# Side-chain changes at a nanobody interface with FabZ

The nanobody covered a largely hydrophobic surface of FabZ from Flavobacteriaceae, where strand and loop residues lay beside a helical stretch bearing polar side chains. All structures and binding outcomes described here were computed, and none was measured.

Target sequence: MAENLLHHPITSYETIINLIPQKEPFVFVDTLYEYTDLTGVTGFTVPDKNVMMDGDVLSESGLIEHMAQSMSLHRGYQGSLSGQSKPKTGFIGVIKTVEIFGLPKSGEVLKTYVEILHEILNVTSVSARTENERGEVIATSEMKTVTVE

Starting nanobody sequence: QVQLQESGGGLVQAGGSLRLSCAASGRTSSLATMGWFRQAPGKEREFVAAVILSVDSTYYADSVKGRFTISRDNAKNTVFLQMNSLKPEDTAVYYCAGTLLASLSQFAESAAYWGKGTQVTVSS

Computed backbone of the complex, before any changes:
Amino acid sequence: MAENLLHHPITSYETIINLIPQKEPFVFVDTLYEYTDLTGVTGFTVPDKNVMMDGDVLSESGLIEHMAQSMSLHRGYQGSLSGQSKPKTGFIGVIKTVEIFGLPKSGEVLKTYVEILHEILNVTSVSARTENERGEVIATSEMKTVTVE
Amino acid sequence: QVQLQESGGGLVQAGGSLRLSCAASGRTSSLATMGWFRQAPGKEREFVAAVILSVDSTYYADSVKGRFTISRDNAKNTVFLQMNSLKPEDTAVYYCAGTLLASLSQFAESAAYWGKGTQVTVSS
């Protein structure tokens, strides 16, 4: 089993936004807890106000965006290890499946477990599982990401 | 390549409704997100709504939220914009747009295919 390569979580806003292609008002990931070459654990505290909130609840589209950005964050961090001056950008080319079992409320802290299933050239198949603070799975997805230099 | 064709524009009274359609043809299997922009005379083009075709995930501009609904057909090569409670401020040319990315957050920046537009005029 591959060991986590992070000595401590990455929580700096400036660091996080430079590892993903998305920008405000569409930043839906705030933490990288764990990283291996094939897996990652990300975090997101649901804000009080956000462009994809429905009242005090993060919408389905917001939760999907969080999972997508978790995959982008993993790819961005992986790219940063190569010593490139500009991190590689992981865009979502395909959403294959999404299942939503519950929608989180403002203030809830999410953890998302991403896993690279396989990679061919610049296309990566990735799965995600999002858990609330109680460890309940509230969403899963499979997506294909495309890396653009 | 992908071609986008809008239809359903016209003249309508304030408070009325109109339904726009955008049909995609060509190599549509790679098309991942479709949506709508609009441009009023003398104004910049602005985002209206978008949908990720595979999962029916949607996003709306604040100015139309609650009044407009974007949807897609089962074949996922046509999107619709149902416009209710129309206001004179909704008067514009409405453009269909499409992208190869499955992304609402990147839709405006990644839109690669554009229709010719359809005029919507809302009279007082």

Numbering is sequential along each chain and follows no antibody scheme. Each mutant was made from, and compared with, the best design at that point, termed the parent sequence.

## CDR2 against the target's loops and strand

Tyr59→Phe removed the hydroxyl from a binder ring that rested on target loop residues Phe26, Val51 and Met52. By the model's reckoning, this mutant was a far weaker binder than the parent sequence. It could not be placed reliably on the target, so no contacts were available to explain the loss.

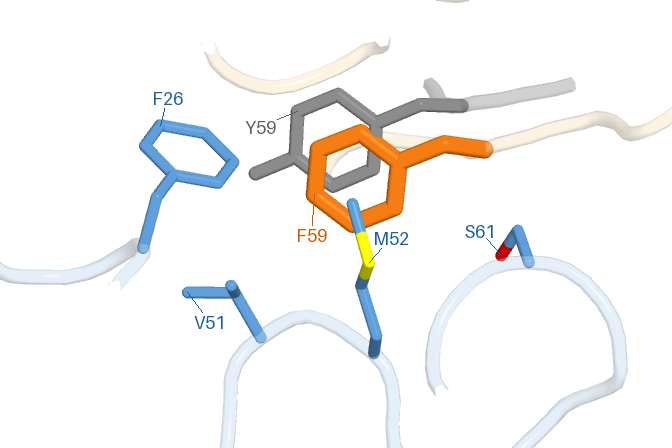
Binder Tyr59→Phe, with the old side chain in gray, the new one in orange, and target Phe26, Val51, Met52 and Ser61 in blue. Throughout, dashed lines are the polar contacts of just the one model drawn; a bond that most other predictions lack is treated as absent in the text.

Val55→Ile added a carbon to a binder side chain lying against target strand residue Ile95. The nanobody ended up binding much worse in the prediction. Its position became uncertain, possibly because the contact had little room for extra bulk.

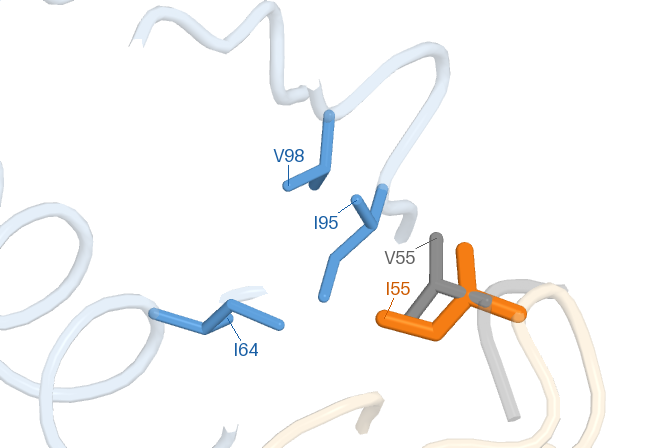
Binder Val55→Ile with target Ile64, Ile95 and Val98.

## CDR3 beside target Phe91

Gln106→Ser shortened a binder residue that leaned on target Phe91. In the parent sequence, this change was predicted to be highly unfavorable to binding. No dependable complex emerged; serine may have been too short to reach the aromatic ring.

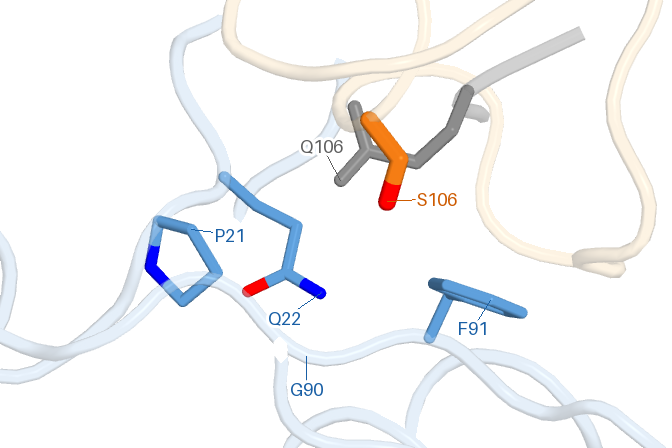
Binder Gln106→Ser with target Pro21, Gln22, Gly90 and Phe91.

Gln106→Arg replaced the same neighbor of target Phe91 with a longer, positively charged residue. The mutant was expected to lose much of its affinity for the target. Its binding mode was also unresolved, suggesting that reach alone could not substitute for glutamine's shape and neutral amide.

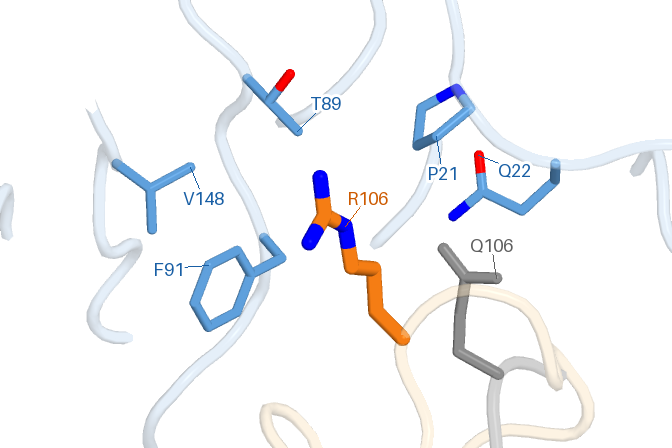
Binder Gln106→Arg with target Pro21, Gln22, Thr89, Phe91 and Val148.

## CDR2 at the Phe26 and Met52 patch of the target

Tyr59→Met substituted a flexible chain for the binder ring that touched target Phe26, Val51 and Met52. With this change, the modelled association deteriorated sharply. Methionine kept the Phe26 and Met52 contacts but not Val51, while binder Ser57 gained a hydrogen bond to target Ser61. The cost of ordering a flexible side chain may have contributed to the loss.

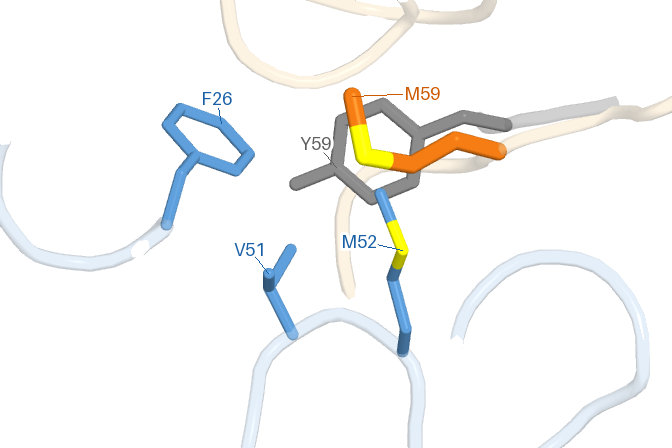
Binder Tyr59→Met with target Phe26, Val51 and Met52.

Tyr59→Leu exchanged that same tyrosine, on target Phe26, Val51 and Met52, for a branched aliphatic residue. The computed interface was more stable, and this mutant became the parent sequence. Leucine lay against Phe26 and Met52, binder Ser57 gained a hydrogen bond to target Ser61, and binder framework residue Lys65 lost its salt bridge to target Asp54. Methionine had given the same packing partners and hydrogen bond, so these alone did not explain the gain. Leucine's more compact shape perhaps fitted the patch better.

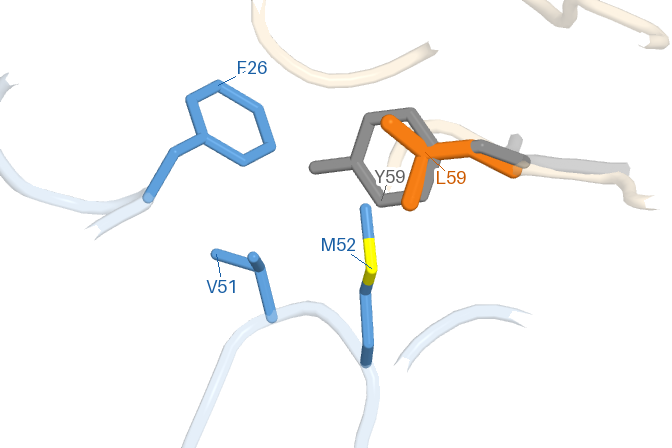
Binder Tyr59→Leu with target Phe26, Val51 and Met52.

## CDR3 along the target strand

Ala102→Pro altered a binder residue that formed a backbone-to-backbone hydrogen bond with target Ile92 and nestled against Val94 and Ile95. The model rated this mutant a weaker binder than the parent sequence. Proline touched target Ile92, Gly93 and Ile95, but the backbone bond disappeared, as did a hydrogen bond from binder Ser54 to the Ile95 backbone. Proline has no amide hydrogen to donate and restricts the main chain, which probably impaired pairing with the strand.

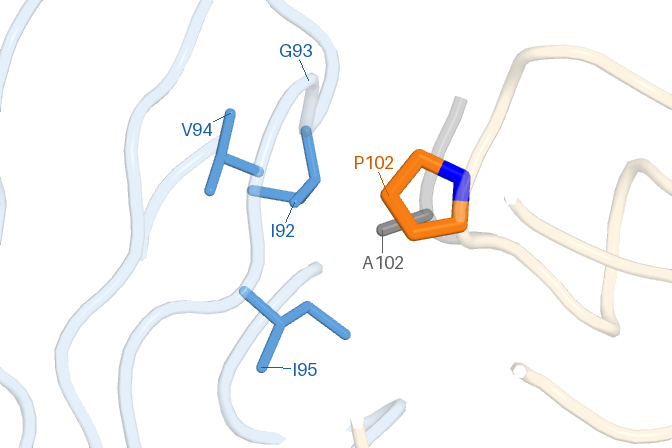
Binder Ala102→Pro with target Ile92, Gly93, Val94 and Ile95.

Ala102→Tyr introduced a large ring where the binder's alanine met target Ile92, Val94 and Ile95. Predicted binding ended up far worse. No trustworthy pose was found, consistent with a site too close to the strand to accommodate a ring.

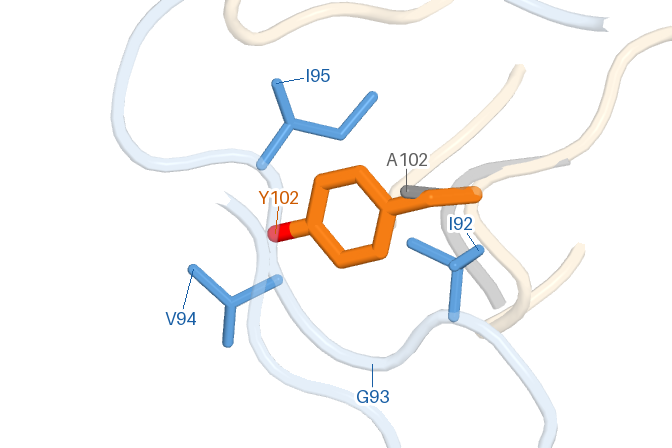
Binder Ala102→Tyr with target Ile92, Gly93, Val94 and Ile95.

Leu100→Val shortened a binder residue that only grazed target Gly93. The change appeared favorable to binding in the model and was carried forward with Leu59 in the parent sequence. Valine made equally faint contact with Gly93, leaving the gain unexplained by direct interactions. An effect of its β-branching on CDR3 conformation was one possibility.

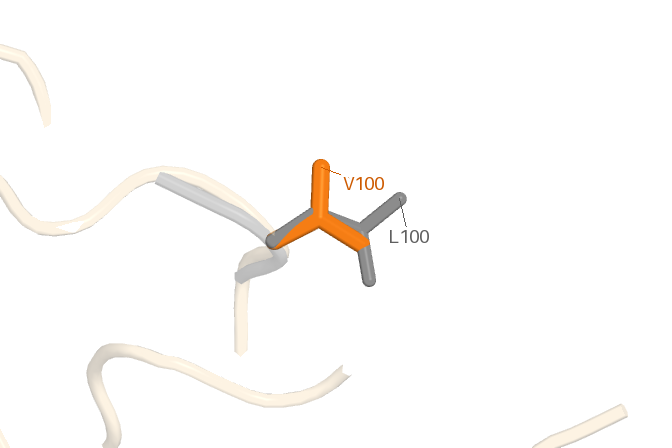
Binder Leu100→Val, with no target residue close enough to be drawn.

## CDR3 across the helix, loops and strand

Leu104→Trp enlarged the binder side chain that sat against target Met52. This mutant was predicted to suffer a large loss of affinity. The complex was poorly defined, and the indole may have been too large for the space beside Met52.

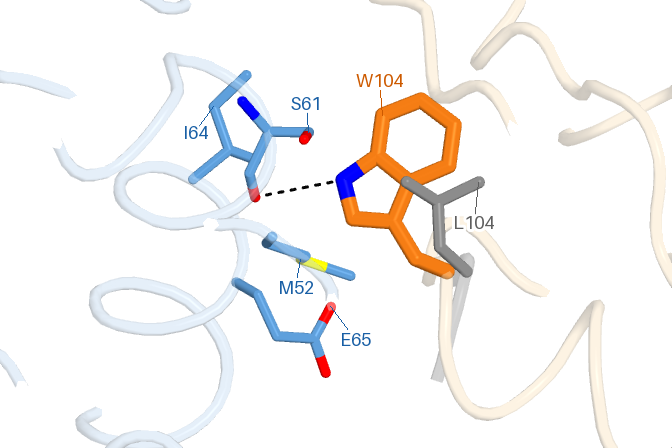
Binder Leu104→Trp with target Met52, Ser61, Ile64 and Glu65.

Ser105→Val replaced a binder serine that touched target Phe26 and Glu65 and was hydrogen-bonded to the latter. The computed association seemed to deteriorate severely. No reliable arrangement was obtained. Valine is bulkier and lacks a hydroxyl, so it could have crowded the acidic group while depriving it of a partner.

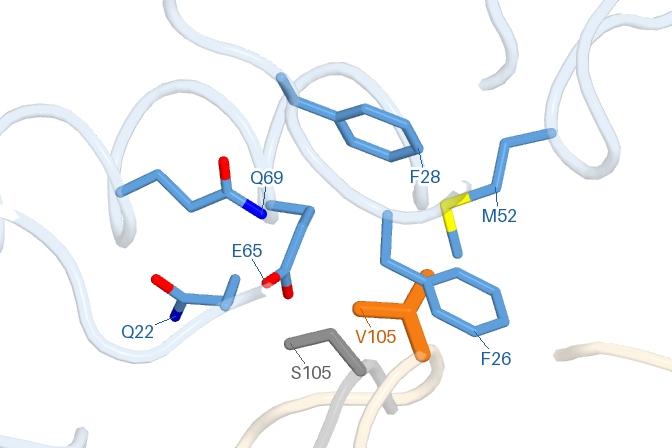
Binder Ser105→Val with target Gln22, Phe26, Phe28, Met52, Glu65 and Gln69.

Leu104→Phe put a phenyl ring in place of the binder leucine on target Met52. The resulting interface was predicted to be much less stable. As with tryptophan, the pose was uncertain, suggesting that hydrophobicity did not compensate for a broad, rigid ring here.

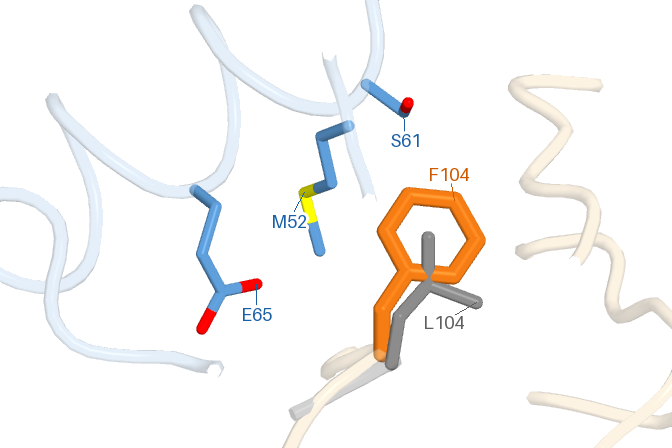
Binder Leu104→Phe with target Met52, Ser61 and Glu65.

Gln106→Glu placed a negative charge on a binder residue that, in the current parent sequence, only brushed target Pro21, Gln22 and Phe91. By the model's estimate, the mutant was a far weaker binder. Glutamate did lie against Phe91. Because it closely resembles glutamine in shape, the likelier penalty was a charge beside a nonpolar surface.

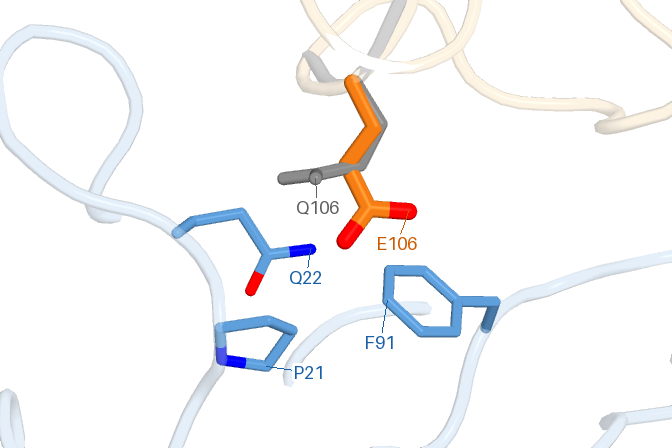
Binder Gln106→Glu with target Pro21, Gln22 and Phe91.

Ala102→Leu added aliphatic bulk to the binder residue that bonded to the backbone of target Ile92 and touched Val94 and Ile95. The nanobody ended up with much poorer computed binding. It adopted no convincing pose, supporting the inference that this close approach required a small side chain.

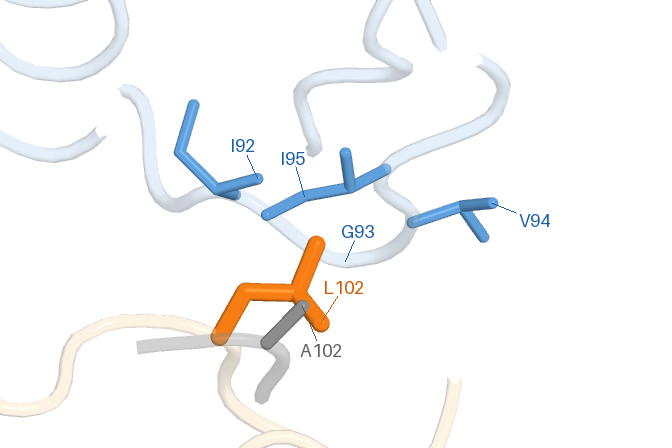
Binder Ala102→Leu, laid onto the pose of the parent sequence, with target Ile92, Gly93, Val94 and Ile95.

## CDR2 across the loops, helix and strand

Leu59→Lys brought a charged amine to the binder position covering target Phe26 and Met52. In the model, this change seemed strongly unfavorable to binding. The new contacts could not be assigned with confidence, but a nonpolar patch would probably offer little compensation for stripping water from lysine.

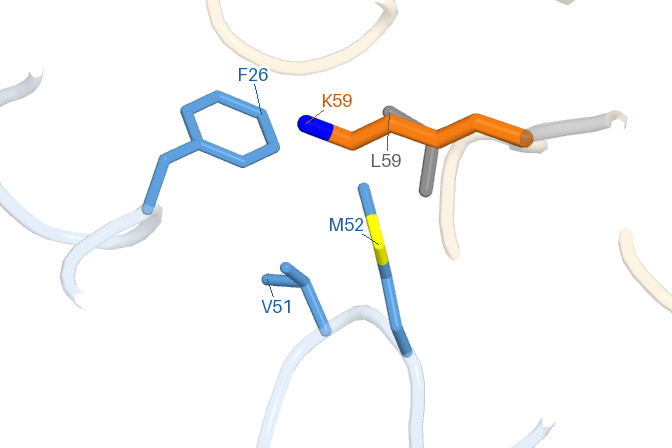
Binder Leu59→Lys, laid onto the pose of the parent sequence, with target Phe26, Val51 and Met52.

Ser57→Lys lengthened the binder residue that was hydrogen-bonded to target Ser61. The mutant was expected to lose a great deal of affinity. Its placement was unreliable; lysine presumably could not reproduce serine's short polar link to the helix.

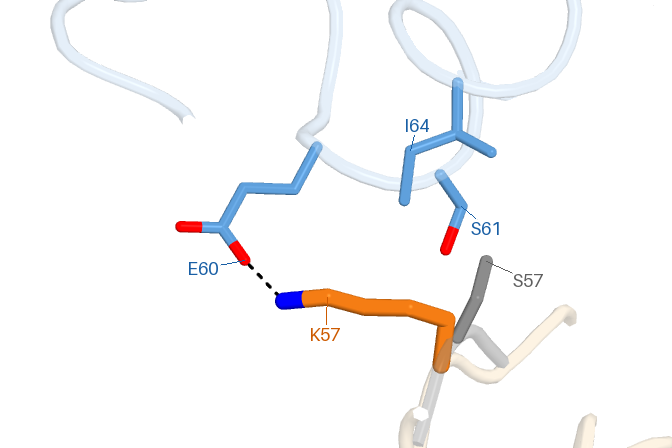
Binder Ser57→Lys with target Glu60, Ser61 and Ile64.

Ile52→Met removed the branch from a binder side chain resting on target Ile95. With this change, the predicted association weakened greatly. The methionine still met Ile95, and binder Gln106 gained packing against target Gln22, so the contacts did not account for the result. The more constrained shape of isoleucine may have mattered.

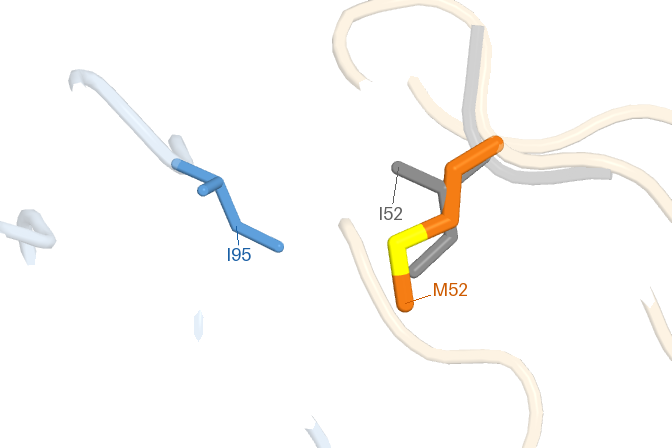
Binder Ile52→Met with target Ile95.

Ile52→Thr kept β-branching at the same contact with target Ile95 but made the binder residue smaller and polar. The modelled interface was far less stable. No well-defined pose remained. Taken with the methionine mutant, this suggested a need for both branching and nonpolar bulk.

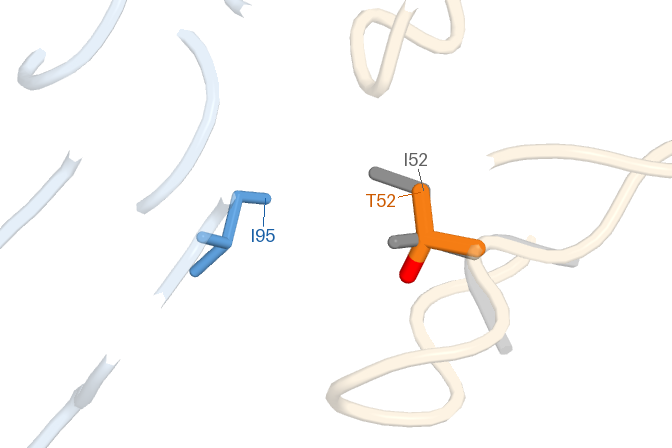
Binder Ile52→Thr with target Ile95.

## The interface as a whole

The best design carried Tyr59→Leu and Leu100→Val. It was predicted to bind better than the starting nanobody, and its interface was modelled with confidence.

Final nanobody sequence: QVQLQESGGGLVQAGGSLRLSCAASGRTSSLATMGWFRQAPGKEREFVAAVILSVDSTLYADSVKGRFTISRDNAKNTVFLQMNSLKPEDTAVYYCAGTVLASLSQFAESAAYWGKGTQVTVSS

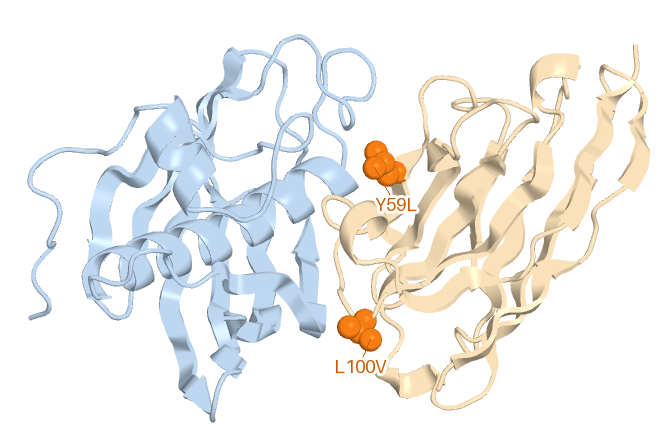
The final complex, with the target in pale blue, the binder in pale orange, and side chains that differ from the start as orange spheres.

In CDR2, the predictions favored branched aliphatic side chains on the target's nonpolar patches: binder Ile52 and Val55 on target Ile95, and binder Leu59 on target Phe26 and Met52. The binder's small, polar Ser57 and its Thr58 backbone supplied hydrogen bonds to target Ser61.

In CDR3, they favored a small Ala102 whose backbone paired with target Ile92, an aliphatic Leu104 on target Met52, and Ser105 hydrogen-bonded to target Glu65. Binder Leu101 covered target Phe91 but, like Thr58, was never varied. Valine was preferred to leucine at binder position 100, and neutral glutamine fared best at 106, although both touched the target only lightly.

The predictions argued against extra bulk at binder positions 55, 102, 104 and 105, proline at 102, methionine at 52 or 59, phenylalanine at 59, smaller polar residues at 52 or 106, and the charges tried at 57, 59 and 106. Overall, they favored closely fitting side chains and intact hydrogen bonds over simply adding hydrophobic surface.